# Nanobody substitutions at a loop-rich site on N-acetyldiaminobutyrate dehydratase

The chemical problem at this site was its mixed surface. The target, N-acetyldiaminobutyrate dehydratase from Hyphomicrobiales, presented several loops and a helix, with prolines and other nonpolar side chains lying among acids, serines and exposed backbone. A binder had to cover the greasy parts without stranding the polar groups away from water. All structures and binding effects described here were computed, and none was measured.

Target sequence: MTSSANVVRVIDTSSDCPEIPIIERNGRGRVVLWPGNGARFRSFQLISLTEGGSTIPLSHASDCVYYVISGTGRIVDLGGDGTSELVEGTMVHIDAGDSYRIETDARIEILGGPCPPDAAFYAGIAALEGAL

Starting nanobody (VHH): DVQLVESGGGLVQPGGSLRLSCAASGRTSSLIAMGWFRQAPGKEREFIGAILLKSGYTYYALSEKGRFTISRDNSKNTLYLQMNSLRPEDTAVYYCAANKGSIIRYPEYYAYWGQGTLVTVSS

Computed backbone of the complex, before any changes:
């Protein structure tokens, strides 16, 4: 982790991103841009799923957007009816309070999260890392 | 803020049933999920299940295996836990919790907690 008060911040997703427990099976959820690294208005999680992978059910207090970096999968609307296919370059918008799950049969890497951040979403990470 | 009050605990014989209630009051409009946890003596707090409040979607711990059902009333300010086929190992303090975020399985992500209600299963 490096940053300067007077310059842009660069985050290396390979080493500088704490995990959060949003995975049901076969994957990782990592925070990239979040209040712990100075973000005030944006939040981005990197979700990486492998064969048969799935997130837990998710819902946010804020509108949420994802962009599919690579791979294929699907997003399941848990409050309604339907499943939408995700392919590289797909963008997803989720209204505040709506419930969803992301799944894949092969692999997918997808970046996004609620904006603005919900501090409760990250509370467990702050407690583990020592608050400040 | 948000206050949660559990009720309905007590002594029940093995094989019996209990229904626990959790009344939520205060600034409940910001809540995303409500959940049930329990803590047996000498053990860590265990997730039972949760409901996502806008959608009504219910999610249960795998170990629960269908004996417990989460529901809510039409006002959506009261959460229920119906517990059937109770066993002595279900003896624990049962907690209602509420969360303003999406991570529902882990206690450290819940911002509001009730005081708990004791359930004792013994003959």
């Amino acid at each position: 982790m490096t940053s300067s008060a007077n310059v842009v911040r660069v985050i290396d997703t390979s080493s500088d991103c704490p995990e959060i427990p949003i995975i049901e099976r076969n994957g990782r959820g990592r925070v990239v841009l979040w209040p712990g690294n100075g973000a005030r208005f944006r939040s981005f999680q990197l979700i990486s799923l492998t064969e048969g992978g799935s997130t837990i059910p998710l819902s946010h207090a804020s509108d949420c957007v994802y962009y599919v970096i690579s791979g294929t999968g699907r997003i399941v609307d848990l409050g309604g009816d339907g499943t939408s296919e995700l392919v590289e370059g797909t963008m997803v918008h989720i209204d505040a309070g709506d419930s969803y799950r992301i799944e894949t049969d092969a692999r997918i890497e997808i970046l996004g999260g609620p904006c603005p951040p919900d501090a409760a979403f990250y509370a467990g990470i702050a407690a583990l890392e020592g608050a400040l | 803020d948000v206050q949660l009050v559990e009720s309905g605990g007590g002594l029940v014989q093995p094989g019996g049933s209990l229904r626990l209630s959790c009344a939520a009051s205060g600034r409940t409009s910001s809540l995303i999920a409500m959940g049930w946890f329990r803590q047996a003596p000498g053990k860590e707090r265990e997730f039972i299940g949760a409901i996502l409040l806008k959608s009504g979607y219910t999610y249960y711990a795998l170990s629960e295996k269908g004996r417990f059902t989460i529901s809510r009333d039409n006002s959506k300010n009261t959460l229920y836990l119906q517990m059937n086929s109770l066993r002595p190992e279900d003896t624990a303090v049962y907690y209602c919790a509420a969360n303003k975020g999406s991570i529902i399985r882990y206690p450290e992500y819940y911002a509001y907690w009730g005081q708990g209600t004791l359930v004792t299963v013994s003959s």

Numbering runs sequentially along each chain and follows no antibody scheme. Every substitution was in the binder, and each mutant was built on and compared with the baseline, meaning the best design up to that point.

## The middle of CDR3

For G101L, the predicted change in binding was a large decrease. Binder G101 had only grazed target D118 and A120, and the leucine mutant could not be placed reliably on the target. The loop may have lacked room for a side chain there, or needed a backbone shape that glycine adopts easily.

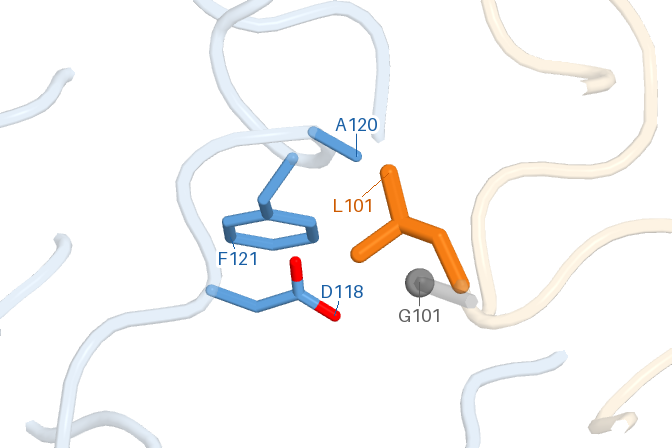
G101L near target D118, A120 and F121, with the old side chain in gray, the new one in orange and target residues in blue. The close-ups each come from a single predicted structure, whose polar contacts are dashed; the text follows the consensus of the predictions, so the two can differ.

S102L sent predicted binding sharply downward. Binder S102 had nestled against target L58 and S59, whereas the mutant had no convincing bound arrangement. Serine can sit close to a loop backbone and offer it a hydroxyl, and leucine was probably too bulky for that approach.

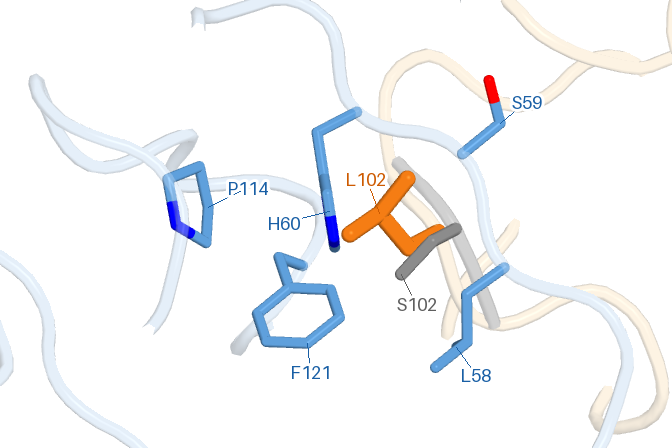
S102L, overlaid on the baseline pose, with target L58, S59, H60, P114 and F121.

## CDR2 and the loop around target P57

Y59F left the modelled hold on the target far looser. Binder Y59 had rested on target P57 and hydrogen-bonded to target E24, and without its hydroxyl the binding geometry became uncertain. That suggested the polar tip mattered in this baseline, though not necessarily through that particular bond.

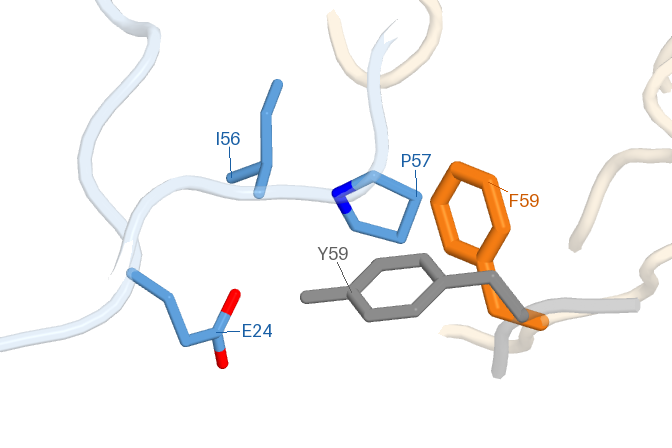
Y59F beside target E24, I56 and P57.

Had Y57R been adopted, the target would have been held much more weakly, according to the prediction. The ring of binder Y57 had lain against target P57 and L78, and no dependable complex emerged with arginine. A flexible, charged chain was plausibly a poor cover for that nonpolar patch.

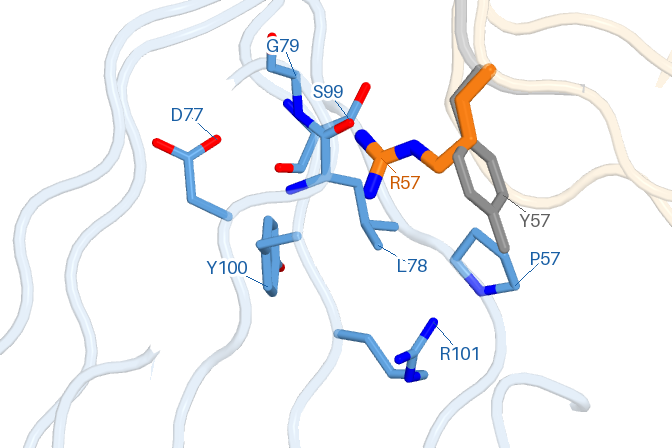
Y57R, overlaid on the baseline pose, with target residues including P57, L78 and R101.

With L52F, the computed change in binding was an increase. Binder L52 had only just reached target P57, L58, S59 and S99, while phenylalanine packed against those same residues. The larger, flat side chain apparently filled space that leucine had left open between the target's loops. This mutant replaced the starting design as the baseline.

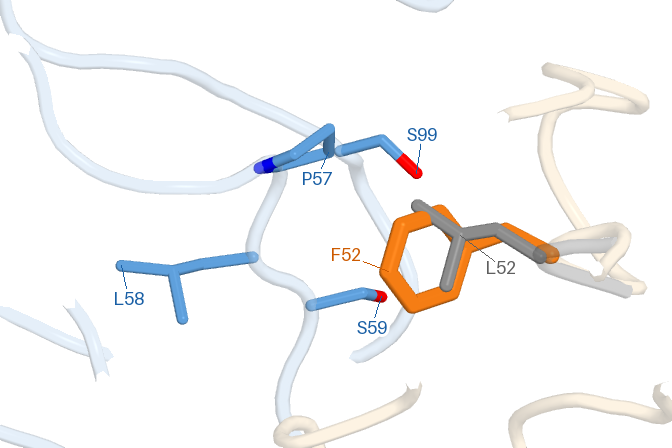
L52F among target P57, L58, S59 and S99.

For F52D, the direction of predicted binding was steeply downward. The ring that had covered target P57, L58, S59 and S99 was gone, and the model settled on no trustworthy placement. Aspartate is short and costly to strip of water, so the result fitted a preference for nonpolar bulk here. The binder kept F52.

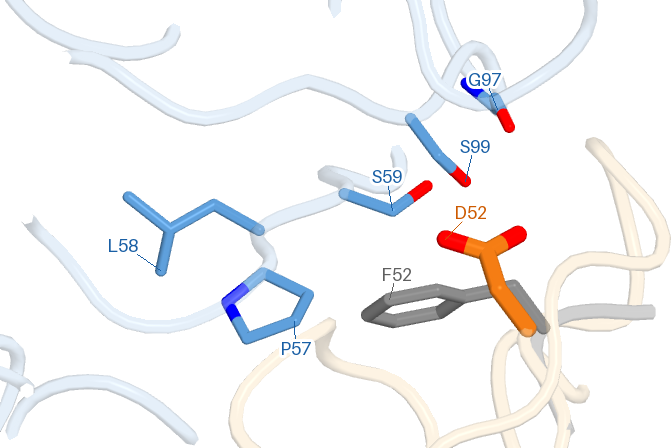
F52D, overlaid on the baseline pose, with target P57, L58, S59, G97 and S99.

## The start of CDR3 and the CDR2 turn

K100Y left the predicted hold about as it was. Binder K100 had skimmed target A61, D118 and A120, and tyrosine did no more. Neither the charge nor the ring seemed to find a real partner, and the baseline stood.

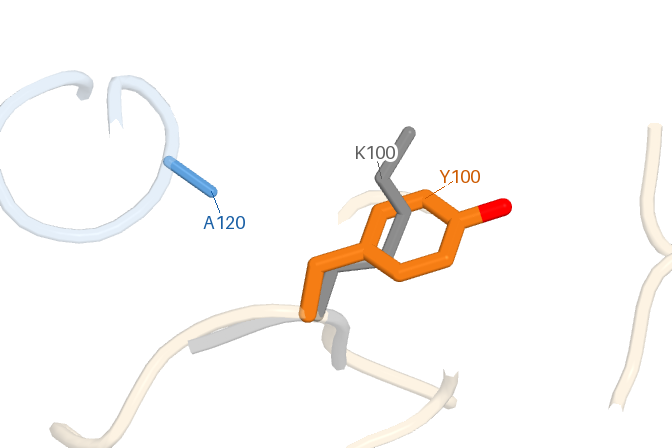
K100Y next to target A120.

With K54L in place, the target was expected to be held far more weakly. In this baseline, binder K54 had hydrogen-bonded to the backbone of target A96, leaned on target G97 and formed a salt bridge with target D98. Leucine can supply neither kind of polar interaction, which may explain why the mutant had no well-defined binding mode.

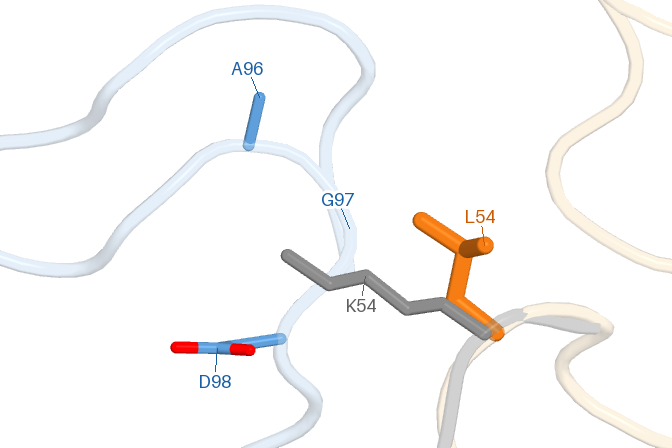
K54L alongside target A96, G97 and D98.

The predicted binding change for S55D was essentially none. Binder S55 had hydrogen-bonded to target S99. Aspartate kept such a bond, added another to that residue's backbone and touched target G79. The cost of partly burying a carboxylate may have cancelled those gains, and serine stayed.

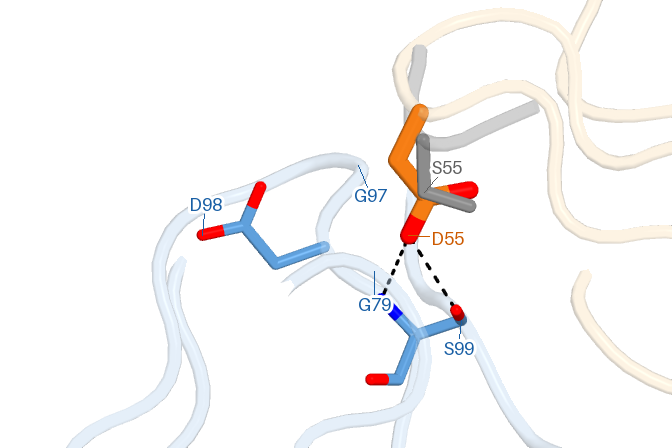
S55D with target G79, G97, D98 and S99.

Y57N moved computed binding a long way down. It removed the ring that had covered target P57 and L78, and the complex could no longer be modelled with confidence. Since a long cation and a small neutral amide had both fared badly, the missing aromatic surface was the likeliest common cause.

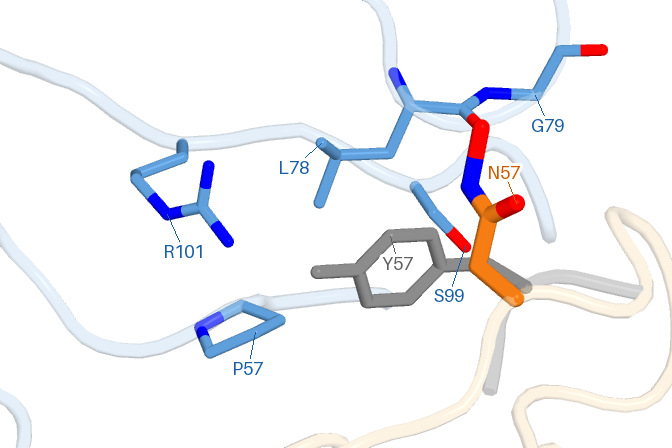
Y57N near target P57, L78, G79, S99 and R101.

## Along the CDR3 loop

K100P/Y110V made the predicted hold tighter, and both substitutions entered the baseline. Binder P100 sat against target A120, which lysine had only brushed, while binder position 110 made no lasting target contact before or after. Elsewhere, binder framework residue L62 met target E24, binder I103 reached target I20, and binder R105 reached target I56. The hydrogen bond from binder Y59 to target E24 disappeared, so it was dispensable in this setting. These scattered changes suggested that the binder had reseated itself, but neither substitution could be credited alone.

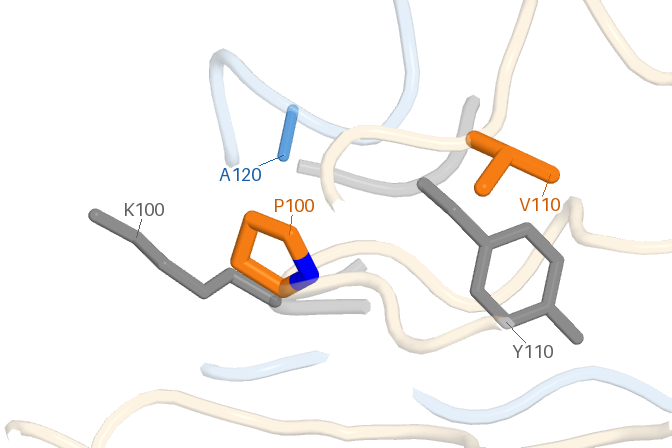
K100P/Y110V, shown with target A120.

On adopting R105P, the binder was predicted to hold the target more tightly, and this became the baseline. Binder R105 had made a salt bridge with target E24 and packed against target I56, whereas proline made only glancing contact with target P21 and I56.

The gains lay elsewhere. Binder S102 formed a main-chain hydrogen bond with the backbone of target S59, and binder Y57 hydrogen-bonded to target R101. Binder K54 exchanged its contacts with target A96 and G97 for a renewed salt bridge to target D98, while binder S55 lost its bond to target S99. Proline restricts the backbone, so it may have favored a loop shape worth more than arginine's direct contacts.

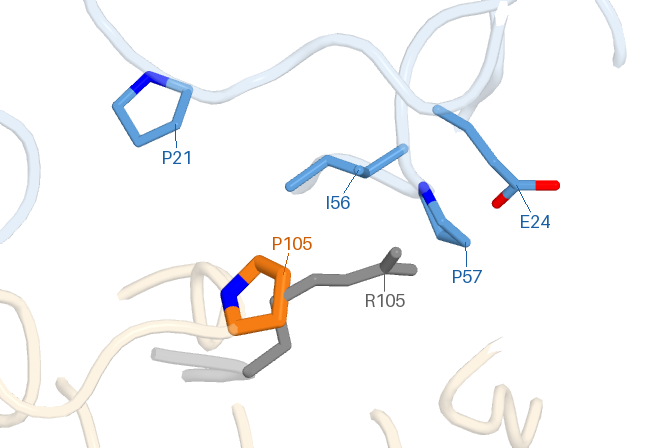
R105P with target P21, E24, I56 and P57.

For P100M/P105Y, the modelled change in binding was a large decrease. Binder M100 only grazed target D118 and A120, and binder Y105 found no steady partner. Binder K54 and S55 reverted to their earlier contacts, giving up the salt bridge to target D98. The backbone bond between binder S102 and target S59 was lost, as was the packing of binder I104 against target I20. Because this largely undid the changes seen with R105P, position 105 was the stronger suspect, although the pair did not isolate it.

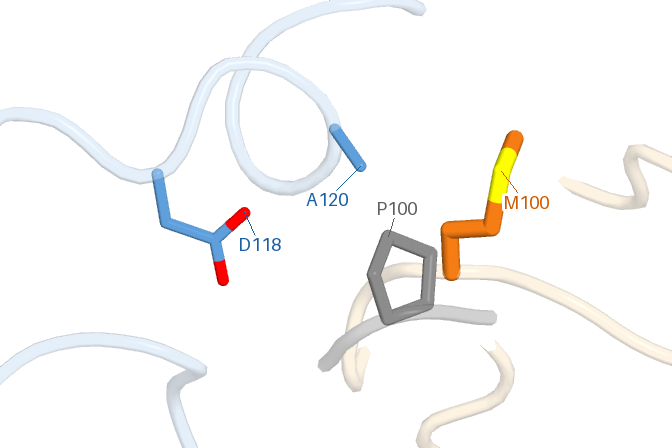
The P100M substitution of P100M/P105Y, near target D118 and A120.

P100H pushed predicted binding in neither direction to any real extent. Proline's packing against target A120 gave way to a backbone-to-backbone hydrogen bond with target A61, and binder I32 picked up target H60. It looked like an even trade, and proline remained.

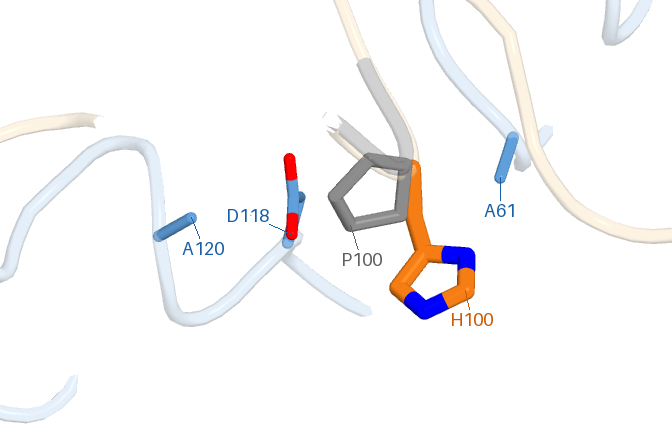
P100H beside target A61, D118 and A120.

P100G left the computed hold roughly unchanged and was not kept. Glycine scarcely reached target A61. Binder I32 gained target H60 and binder S102 bonded to the backbone of target P57, but binder I104 and Y109 both lost target I20, and the latter also lost target I125. Proline's rigidity at position 100 therefore seemed unnecessary in this baseline.

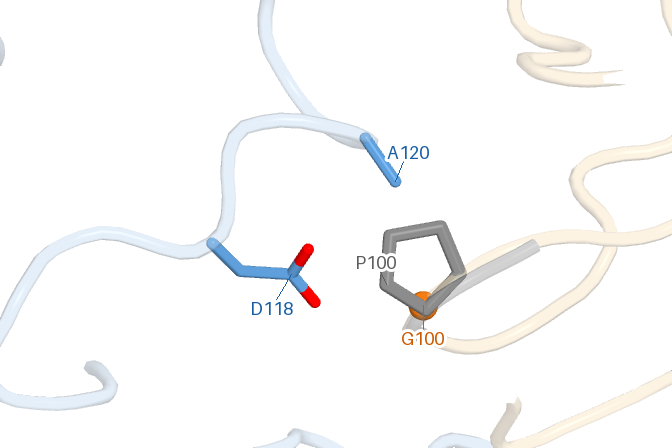
P100G near target D118 and A120.

## CDR1, the rim and the target helix

Had I32V been adopted, the target would have been held about equally tightly, by prediction. Valine in CDR1 covered target S59 and A61 just as isoleucine had, while binder K54 regained target G97 and binder S55 its bond to target S99. Isoleucine stayed, although its extra carbon appeared to add little.

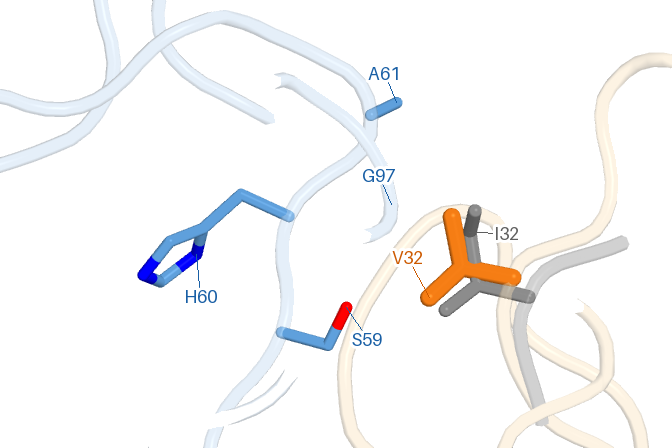
I32V with target S59, H60, A61 and G97.

S55T/P100K produced no appreciable change in predicted binding. Binder T55 packed against target G79, which serine had only skimmed, while binder K100 gave up proline's contact with target A120 and lay loosely by target A61 and D118. The surrounding gains and losses matched those of P100G, with binder K54 also touching target G97. Both positions looked tolerant, though opposing effects could have cancelled, and neither substitution was carried forward.

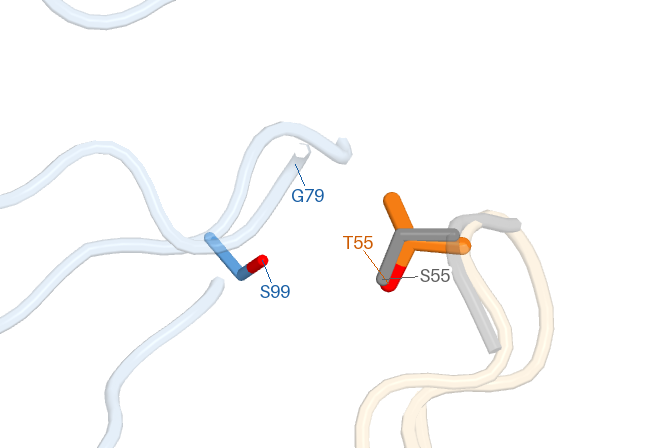
The S55T substitution of S55T/P100K, beside target G79 and S99.

With Y109F, predicted binding stayed about level. Binder Y109 had spread across target I20 and P21 and the target helix at F121, Y122, G124 and I125. Phenylalanine kept all of that and reached target L128, while binder I32 gained target H60 and binder E108 packed against target G124. The ring seemed to do the work, with the hydroxyl optional, and the baseline retained tyrosine.

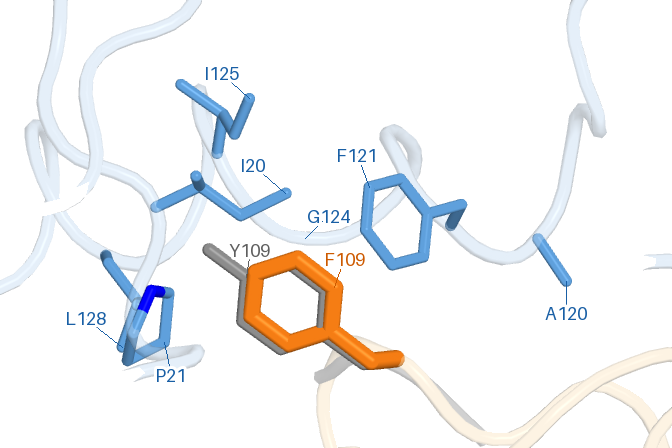
Y109F among target I20, P21, F121, G124, I125 and L128.

## The interface as a whole

The best design overall was L52F/K100P/R105P/Y110V. Its predicted binding was far better than that of the starting nanobody, and its interface was modelled with confidence.

Its sequence: DVQLVESGGGLVQPGGSLRLSCAASGRTSSLIAMGWFRQAPGKEREFIGAIFLKSGYTYYALSEKGRFTISRDNSKNTLYLQMNSLRPEDTAVYYCAANPGSIIPYPEYVAYWGQGTLVTVSS

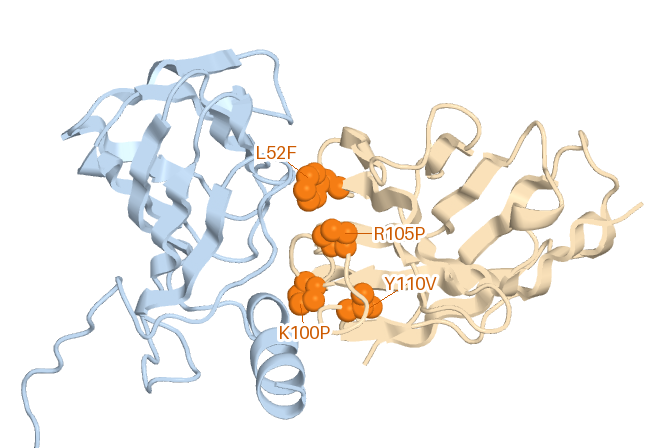
The whole final complex, with the target in pale blue, the binder in pale orange and the side chains that differ from the start as orange spheres.

In CDR2, the predictions favored aromatic rings around target P57: phenylalanine at binder position 52 and tyrosines at 57 and 59, with the hydroxyl retained at 59. They also favored lysine at binder position 54, within reach of target D98.

In CDR3, they favored keeping binder G101 and S102 small, with the serine close enough to bond to the backbone of target S59, and they favored proline at binder position 105. The nonpolar patch around target P21 and F121 was covered by an aromatic ring at binder position 109, either tyrosine or phenylalanine, and by a binder isoleucine (I103 at the start, I104 in the best design). Binder P100 and V110 helped as a pair, although position 100 accepted several other residues, and binder positions 32 and 55 tolerated modest changes.

The substitutions to avoid, by prediction, were those that put leucine's bulk at binder position 101 or 102, charged or small polar side chains in place of the rings at 52 and 57, phenylalanine at 59 or leucine at 54, along with the pair P100M/P105Y. Extra contacts at the rim brought little by themselves. The predictions favored a well-filled aromatic center and a CDR3 shaped to lie close against the target's loops.